Designing a minibinder for a putative transcriptional regulator

The target is a putative transcriptional regulator from Pseudomonadota, possibly just one domain of it. The binding site is a mostly helical surface with both nonpolar and charged side chains. Every structure and outcome here is a prediction, with no measured affinity behind it.

Target: MSKPSVPWCSVSATVDVISGKWKPTILYYLKDQPRRFNELRRLTPYITQRMLTLQLRALENDGIISRTVLGQVPPSVEYAITDRGLTLAPLLDQMGDWGEAYVRRSEEGAAREDATAPTSTAGSAAPRS

Starting binder, 63 residues: SAEEAADAADGDGALGWLRRPLRRLRRMARRAIAEARDGEERERARSFLETVRRVWREWFGPQ

This is the structural model for those sequences.
């Protein structure tokens, strides 16, 4: 089971600012356990098969993940994060924590504004919706 | 493809996809420290900044 979508959605929004959201997303799913190609496809349905292949190849070439052939009947390949790649795991985890904290901060801000904002609009302009 | 071109737009070669995001995360963390509402938020932002700096040092050498 992948991590809850809310923290990853928040990390994905952060990655959009940074650009290049496929590699951090792939590594996020590989930091906890090895995964086969089709499992990664299912976890990242918005990435095309060709793009996922290219990203995995790039990560392998950079020494961040490894590729292991598990068998030939049926053919199967497994990807695992390497020790070097694992040095990114605390960053990936904290990006998720940032997303969660950001959502909480927005909820607290809205509640605080409700408590303090109505001095100018409390009796007349407050919408019923 | 357009995706490969985007990855290469940093001009940093094979690890540009990591170097550029790390710079942006560093800036975000510094801003969060400056805008922290309390000590807990500030310490969380400082911890994140330290993580970003440690990853940078690990992959790209001294800062």
């Amino acid at each position: 089971m992948s991590k809850p979508s809310v923290p990853w959605c928040s990390v994905s929004a952060t990655v959009d600012v940074i650009s290049g959201k496929w590699k951090p997303t792939i590594l996020y799913y590989l930091k906890d356990q090895p995964r086969r190609f089709n499992e990664l496809r299912r976890l990242t349905p918005y990435i095309t098969q060709r793009m996922l292949t290219l990203q995995l190849r790039a990560l392998e070439n950079d020494g961040i993940i490894s590729r292991t052939v598990l068998g030939q009947v049926p053919p199967s390949v497994e990807y695992a994060i390497t020790d070097r790649g694992l040095t990114l795991a605390p960053l990936l985890d904290q990006m998720g924590d940032w997303g969660e904290a950001y959502v909480r901060r927005s909820e607290e801000g809205a509640a605080r504004e409700d408590a303090t904002a109505p001095t100018s609009t409390a009796g007349s302009a407050a919408p019923r919706s | 493809s357009a995706e490969e071109a985007a990855d290469a737009a940093d001009g940093d070669g094979a690890l540009g996809w990591l170097r550029r995001p790390l710079r942006r995360l560093r800036r975000m963390a510094r801003r969060a420290i400056a805008e922290a509402r309390d000590g807990e938020e500030r310490e969380r932002a400082r911890s994140f900044l330290e993580t970003v700096r440690r990853v940078w040092r690990e992959w790209f050498g001294p800062q």

Each step changes the binder and is compared with the best design so far.

1. Q: Does p.Glu3Arg + p.Leu22Ile + p.Arg24Met compromise binding relative to the start? A: Yes, it is predicted to, and no reliable pose emerges. In helix 2, binder Arg24 hydrogen-bonds to the backbone of target Val17, which methionine's side chain cannot do. Binder Leu22 only grazes target Leu91, and Glu3 has no lasting contact. The starting design stays.

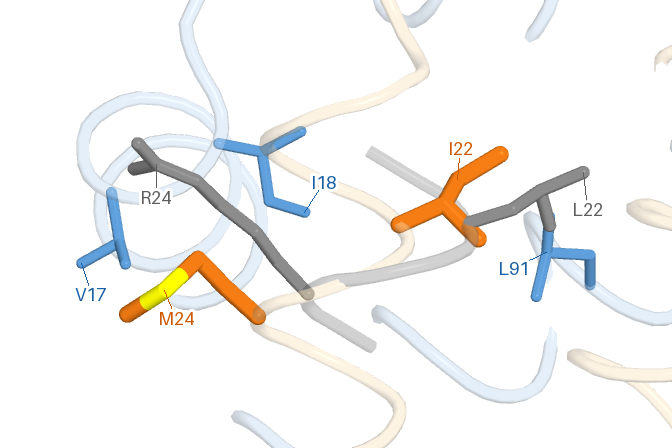
p.Arg24Met and p.Leu22Ile on the earlier pose near target Val17, Ile18 and Leu91, with old side chains gray, new ones orange and target residues blue. These views use one predicted model apiece and draw its polar contacts as dashes; a bond that most other predictions lack is treated as absent in the text.

2. Q: If I introduce p.Ala14Ile + p.Arg24Ala + p.Phe48Tyr, does binding go down? A: Yes, predicted binding drops, and the pose is uncertain. Binder Phe48, in helix 3, lies against target Leu91, Gln94, Met95 and Trp98, a largely nonpolar patch that may not suit a hydroxyl. Arg24's hydrogen bond is also removed, so the cause is ambiguous.

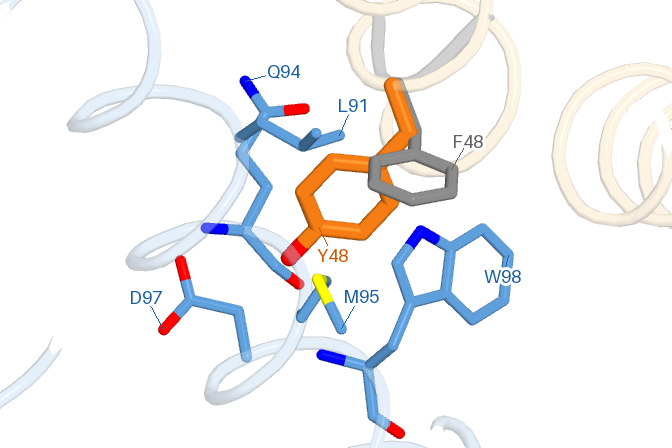
p.Phe48Tyr on the earlier pose near target Leu91, Gln94, Met95 and Trp98.

3. Q: Could you check whether p.Asp7Arg + p.Met28Gln + p.Glu41Trp gives the target a stronger partner? A: No, a far weaker one is predicted, with no dependable pose. Binder Met28 and Glu41 only brush target Thr14 and Arg105, respectively, and Asp7 has no regular partner. Such light contacts do not explain the size of the loss.

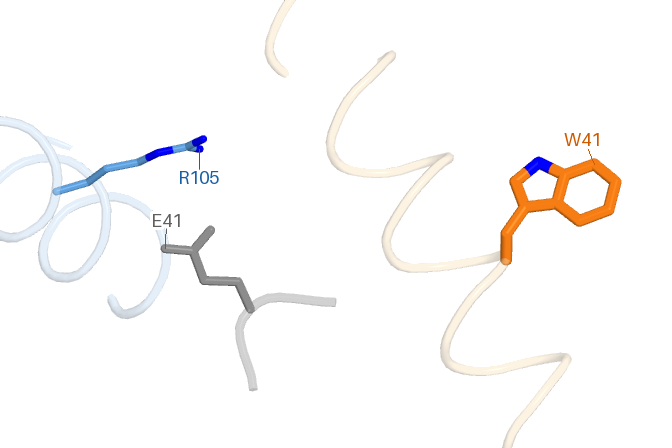
p.Glu41Trp on the earlier pose near target Arg105.

4. Q: Is p.Asp7Gly + p.Trp17Ile + p.Arg37Gln a gain, a loss or neutral for binding? A: A predicted loss, without a trustworthy pose. Binder Trp17 rests against target Lys23, Leu27, Leu59 and Ile64 and hydrogen-bonds to Asp62. Isoleucine lacks both the broad ring and the donor, which may outweigh any relief from removing binder Arg37's charge near target Arg105.

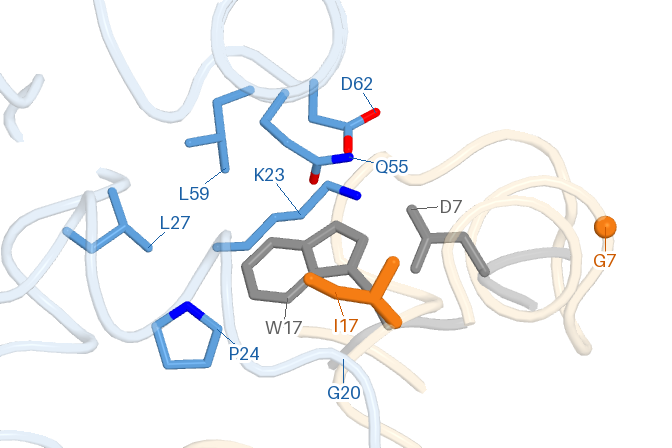
p.Trp17Ile and p.Asp7Gly on the earlier pose, with target Lys23, Leu27, Leu59 and Asp62.

5. Q: Can p.Pro21Leu + p.Met28Val + p.Trp59Gln be regarded as beneficial for engaging the target? A: Yes, it is predicted to be, and it becomes the best design so far. The pose shifts. Binder residue 21 trades target Ile18 for Val17 and Pro24, and Val28 meets target Trp8 and Trp98. In helix 3, Gln59 gives up tryptophan's packing against target Ile64, Arg84 and Leu88, but keeps the hydrogen bond to Thr87 and adds one to Arg84. An amide plausibly suits this polar spot, though no change is tested alone.

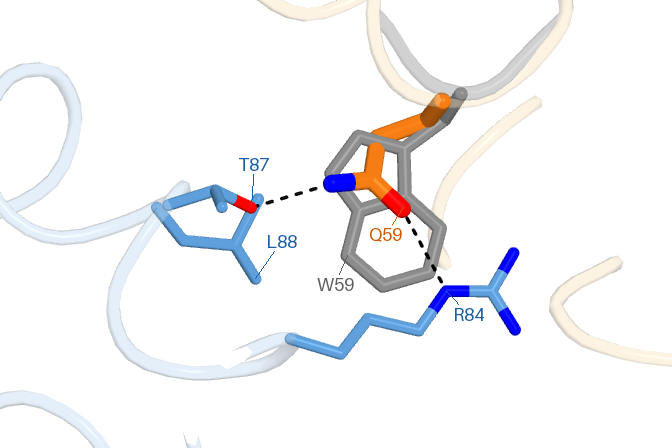
p.Trp59Gln near target Arg84, Thr87 and Leu88, with the old binder laid onto the new pose.

6. Q: Is binding better after p.Leu25Gln + p.Glu35Tyr + p.Arg37Lys, or not? A: No, it is predicted to be worse. Binder Leu25 touches target Trp8, Val17, Leu91 and Met95, whereas Gln25 keeps only Met95, suggesting that this patch prefers a nonpolar partner. Binder Tyr35 and Lys37 offer little contact, and as the pose moves, Leu15 loses a backbone hydrogen bond to target Asp62.

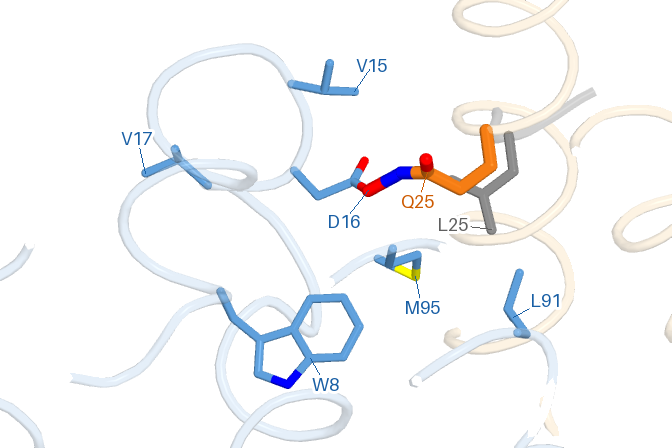
p.Leu25Gln near target Trp8, Val17, Leu91 and Met95.

7. Q: Does p.Leu15Phe + p.Glu40Asn + p.Val55Tyr compromise binding? A: Yes, severely in the prediction, leaving the pose unresolved. Binder Leu15, in a loop, fits against target Asp62, Ile64 and Arg84, while Val55 skims target Thr87, Leu88 and Leu91. Either new ring could crowd these surfaces.

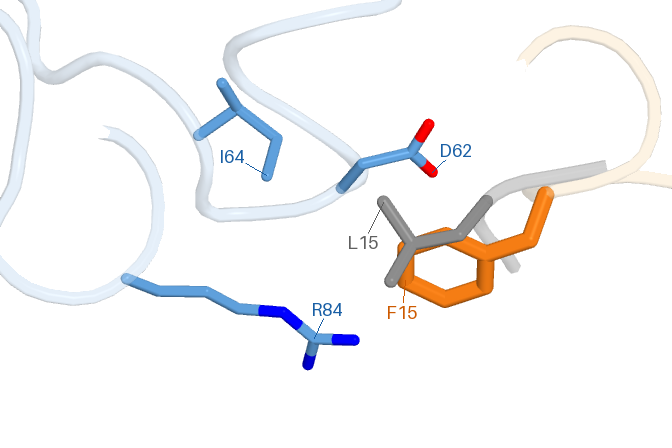
p.Leu15Phe near target Asp62, Ile64 and Arg84.

8. Q: If I introduce p.Ala32Trp + p.Ala36Ser + p.Asp38Arg, does binding go down? A: No, predicted binding holds about steady, and the changes are not kept. The pose shifts, but binder Trp32 meets target Trp98 as alanine does, so extra bulk appears tolerated there. Neither loop change makes a lasting contact.

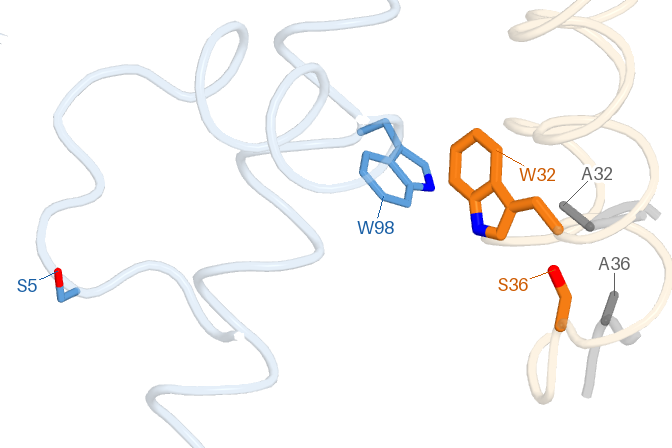
p.Ala32Trp and p.Ala36Ser near target Ser5 and Trp98.

9. Q: Does p.Trp17Arg + p.Glu35Leu + p.Gln59Leu give the target a stronger partner? A: No, a much weaker one is expected, and its placement is unreliable. Binder Arg17 would bring a positive charge toward target Lys23, Leu27 and Leu59, where the indole ring sits. Binder Leu59 cannot make glutamine's hydrogen bonds to target Arg84 and Thr87. Either could be costly.

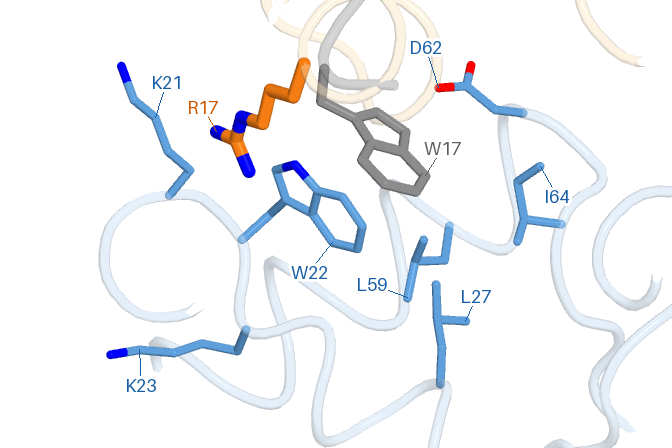
p.Trp17Arg near target Lys23, Leu27, Leu59 and Asp62.

10. Q: How would you label p.Leu18Gln + p.Ala29His + p.Glu35Gln: gain, loss or neutral? A: A large predicted loss, with no convincing pose. Binder Leu18 contacts target Leu88, and an amide may be a poor substitute in that greasy pairing. Binder His29 also adds a polar ring near target Trp98, which alanine only grazes.

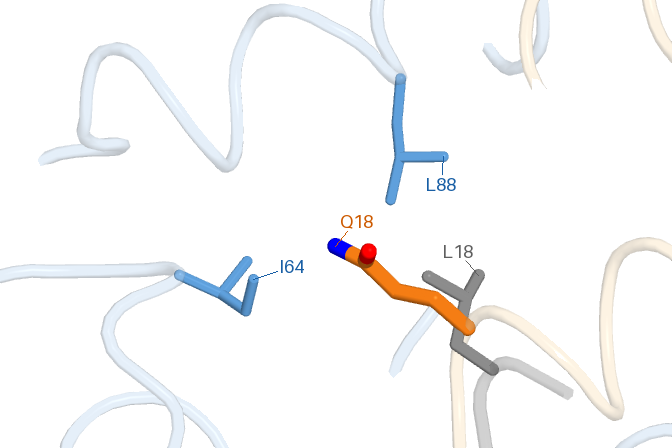
p.Leu18Gln near target Ile64 and Leu88.

11. Q: Can p.Leu21Val + p.Leu22Ser + p.Arg37His be regarded as beneficial? A: No, it is predicted to be highly detrimental, and the pose is in doubt. Binder Leu21 reaches target Val17 and Pro24, and Leu22 brushes target Leu91. Shortening both probably strips nonpolar surface from helix 2, whatever is gained by easing the repulsion between binder Arg37 and target Arg105.

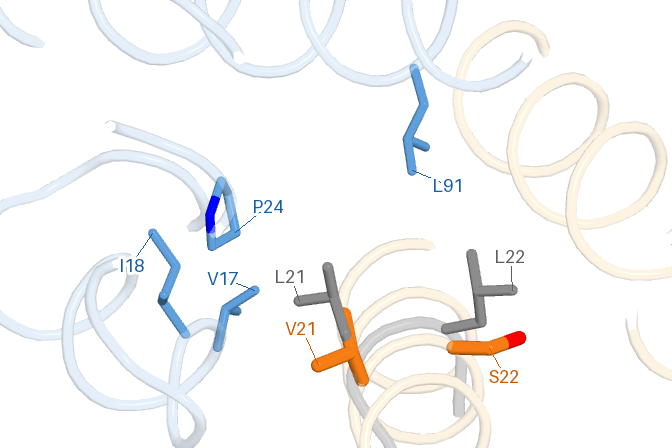
p.Leu21Val and p.Leu22Ser on the earlier pose near target Val17, Pro24 and Leu91.

12. Q: Is binding better after p.Leu15Arg + p.Val55Ala + p.Gln59Lys, or not? A: No, it is computed to be far worse, with no credible pose. Binder Leu15 and Gln59 both contact target Arg84, so positive charges at these positions may repel it.

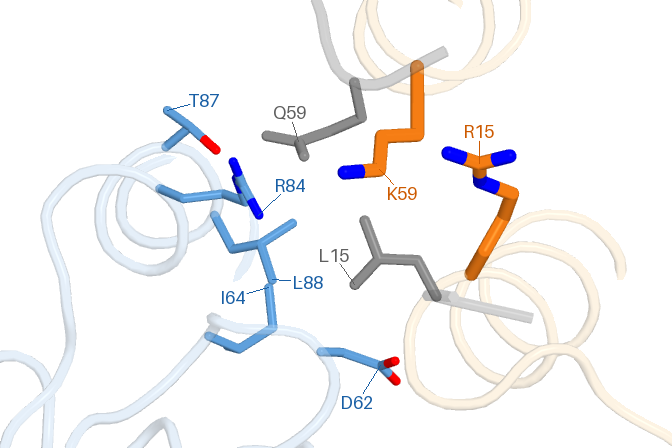
p.Leu15Arg and p.Gln59Lys near target Asp62, Ile64, Arg84 and Thr87.

13. Q: Does p.Ala9Arg + p.Ala29Leu + p.Arg53Glu compromise binding? A: No, it is a predicted improvement, and it is carried forward. Binder Leu29 settles against target Trp98, which alanine scarcely reaches. In the shifted pose, binder Leu21, Leu22 and Arg24 gain target Met95, Leu91 and Ile18, respectively, while Leu25 loses Leu91. Added nonpolar packing is a plausible cause, though Arg9 and Glu53, which make no lasting contact, may help indirectly.

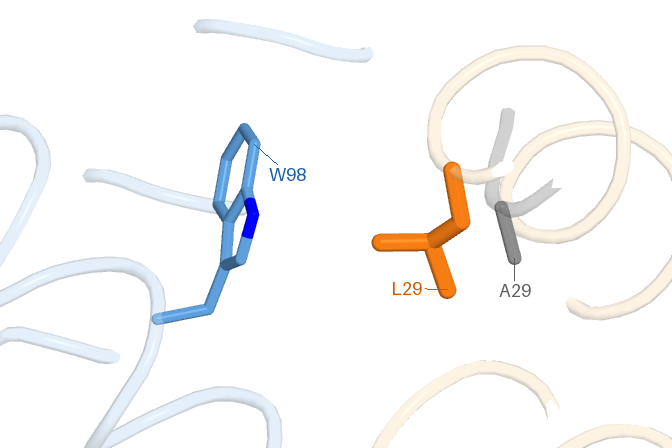
p.Ala29Leu beside target Trp98.

14. Q: If I introduce p.Leu18Ile + p.Phe48Leu, does binding go down? A: Yes, predicted binding falls sharply, and no firm pose remains. Binder Leu48 lacks the flat ring that lies against target Gln94, Met95 and Trp98, and Ile18 branches differently beside target Leu88. Both stay nonpolar, so shape appears to matter at one or both positions.

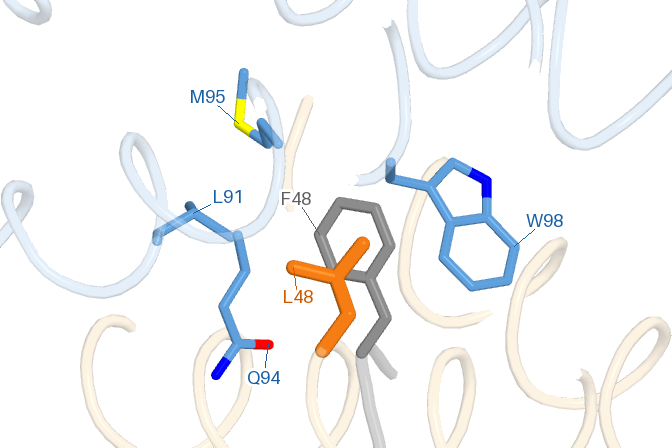
p.Phe48Leu near target Leu91, Gln94, Met95 and Trp98.

15. Q: Does p.Arg24Met + p.Phe48Tyr give the target a stronger partner? A: No, a far weaker one is predicted, again without a reliable pose. Binder Arg24 now only packs against target Ile18, so a lost hydrogen bond is an unlikely explanation. The hydroxyl of binder Tyr48 may fit poorly near target Met95 and Trp98, but as in step 2, position 24 changes too.

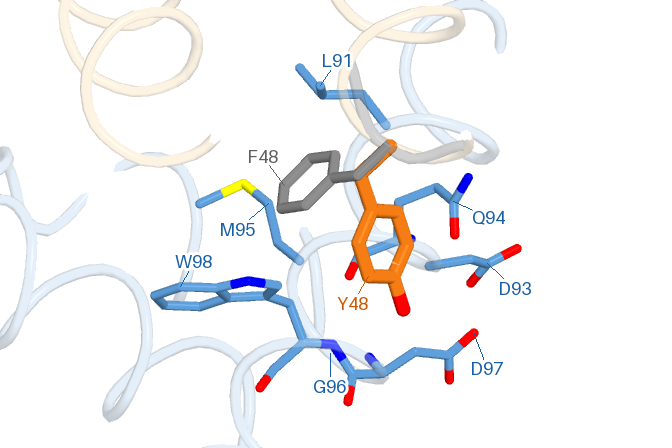
p.Phe48Tyr on the earlier pose near target Gln94, Met95 and Trp98.

16. Q: Is p.Val28Met + p.Ala34Arg a gain, a loss or neutral? A: A predicted gain, and both changes are kept. Binder Val28 by now only skims target Ile18 and Trp98, whereas the restored methionine lies against Trp98. Its longer reach probably helps, although Arg34, with no regular target contact, could contribute.

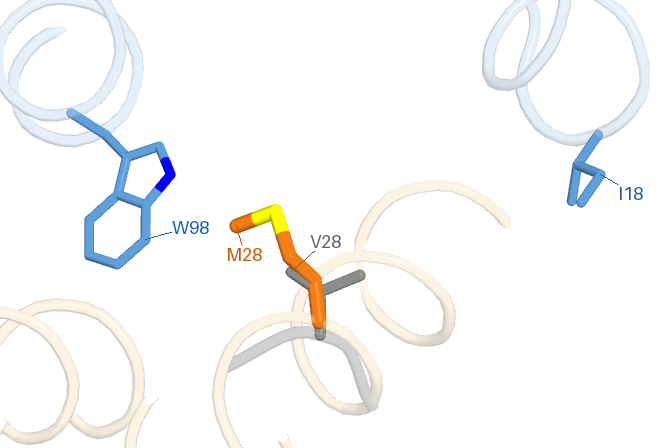
p.Val28Met near target Ile18 and Trp98.

The best design overall comes from step 16. It is predicted to bind far better than the start, with a confidently modelled interface, and differs from it by p.Ala9Arg + p.Pro21Leu + p.Ala29Leu + p.Ala34Arg + p.Arg53Glu + p.Trp59Gln.

Final binder: SAEEAADARDGDGALGWLRRLLRRLRRMLRRAIREARDGEERERARSFLETVERVWREQFGPQ

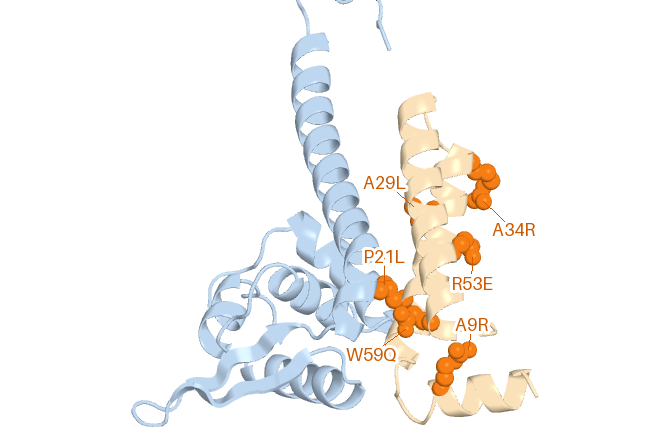
The final complex, with the target pale blue, the binder pale orange and side chains that differ from the start as orange spheres.

What does this target want? The predictions favor nonpolar packing: binder leucines 18, 21, 22 and 25 against target Leu88, Leu91 and Met95, and binder Met28, Leu29 and Phe48 around target Trp98. They also favor keeping binder Leu15 and Trp17 beside target Asp62, where the indole donates a hydrogen bond. Polar contacts complete the interface, pairing binder Gln59 with target Arg84 and Thr87, binder Ser47 and Thr51 with target Gln94, and binder Glu41 with target Arg105.

The predictions disfavor polar or shorter replacements for the helix 2 leucines, positive charges near target Arg84, extra rings at binder positions 15 and 55, and replacing binder Trp17, Arg24 or Phe48. Because changes always come in groups, each single-position preference remains an inference.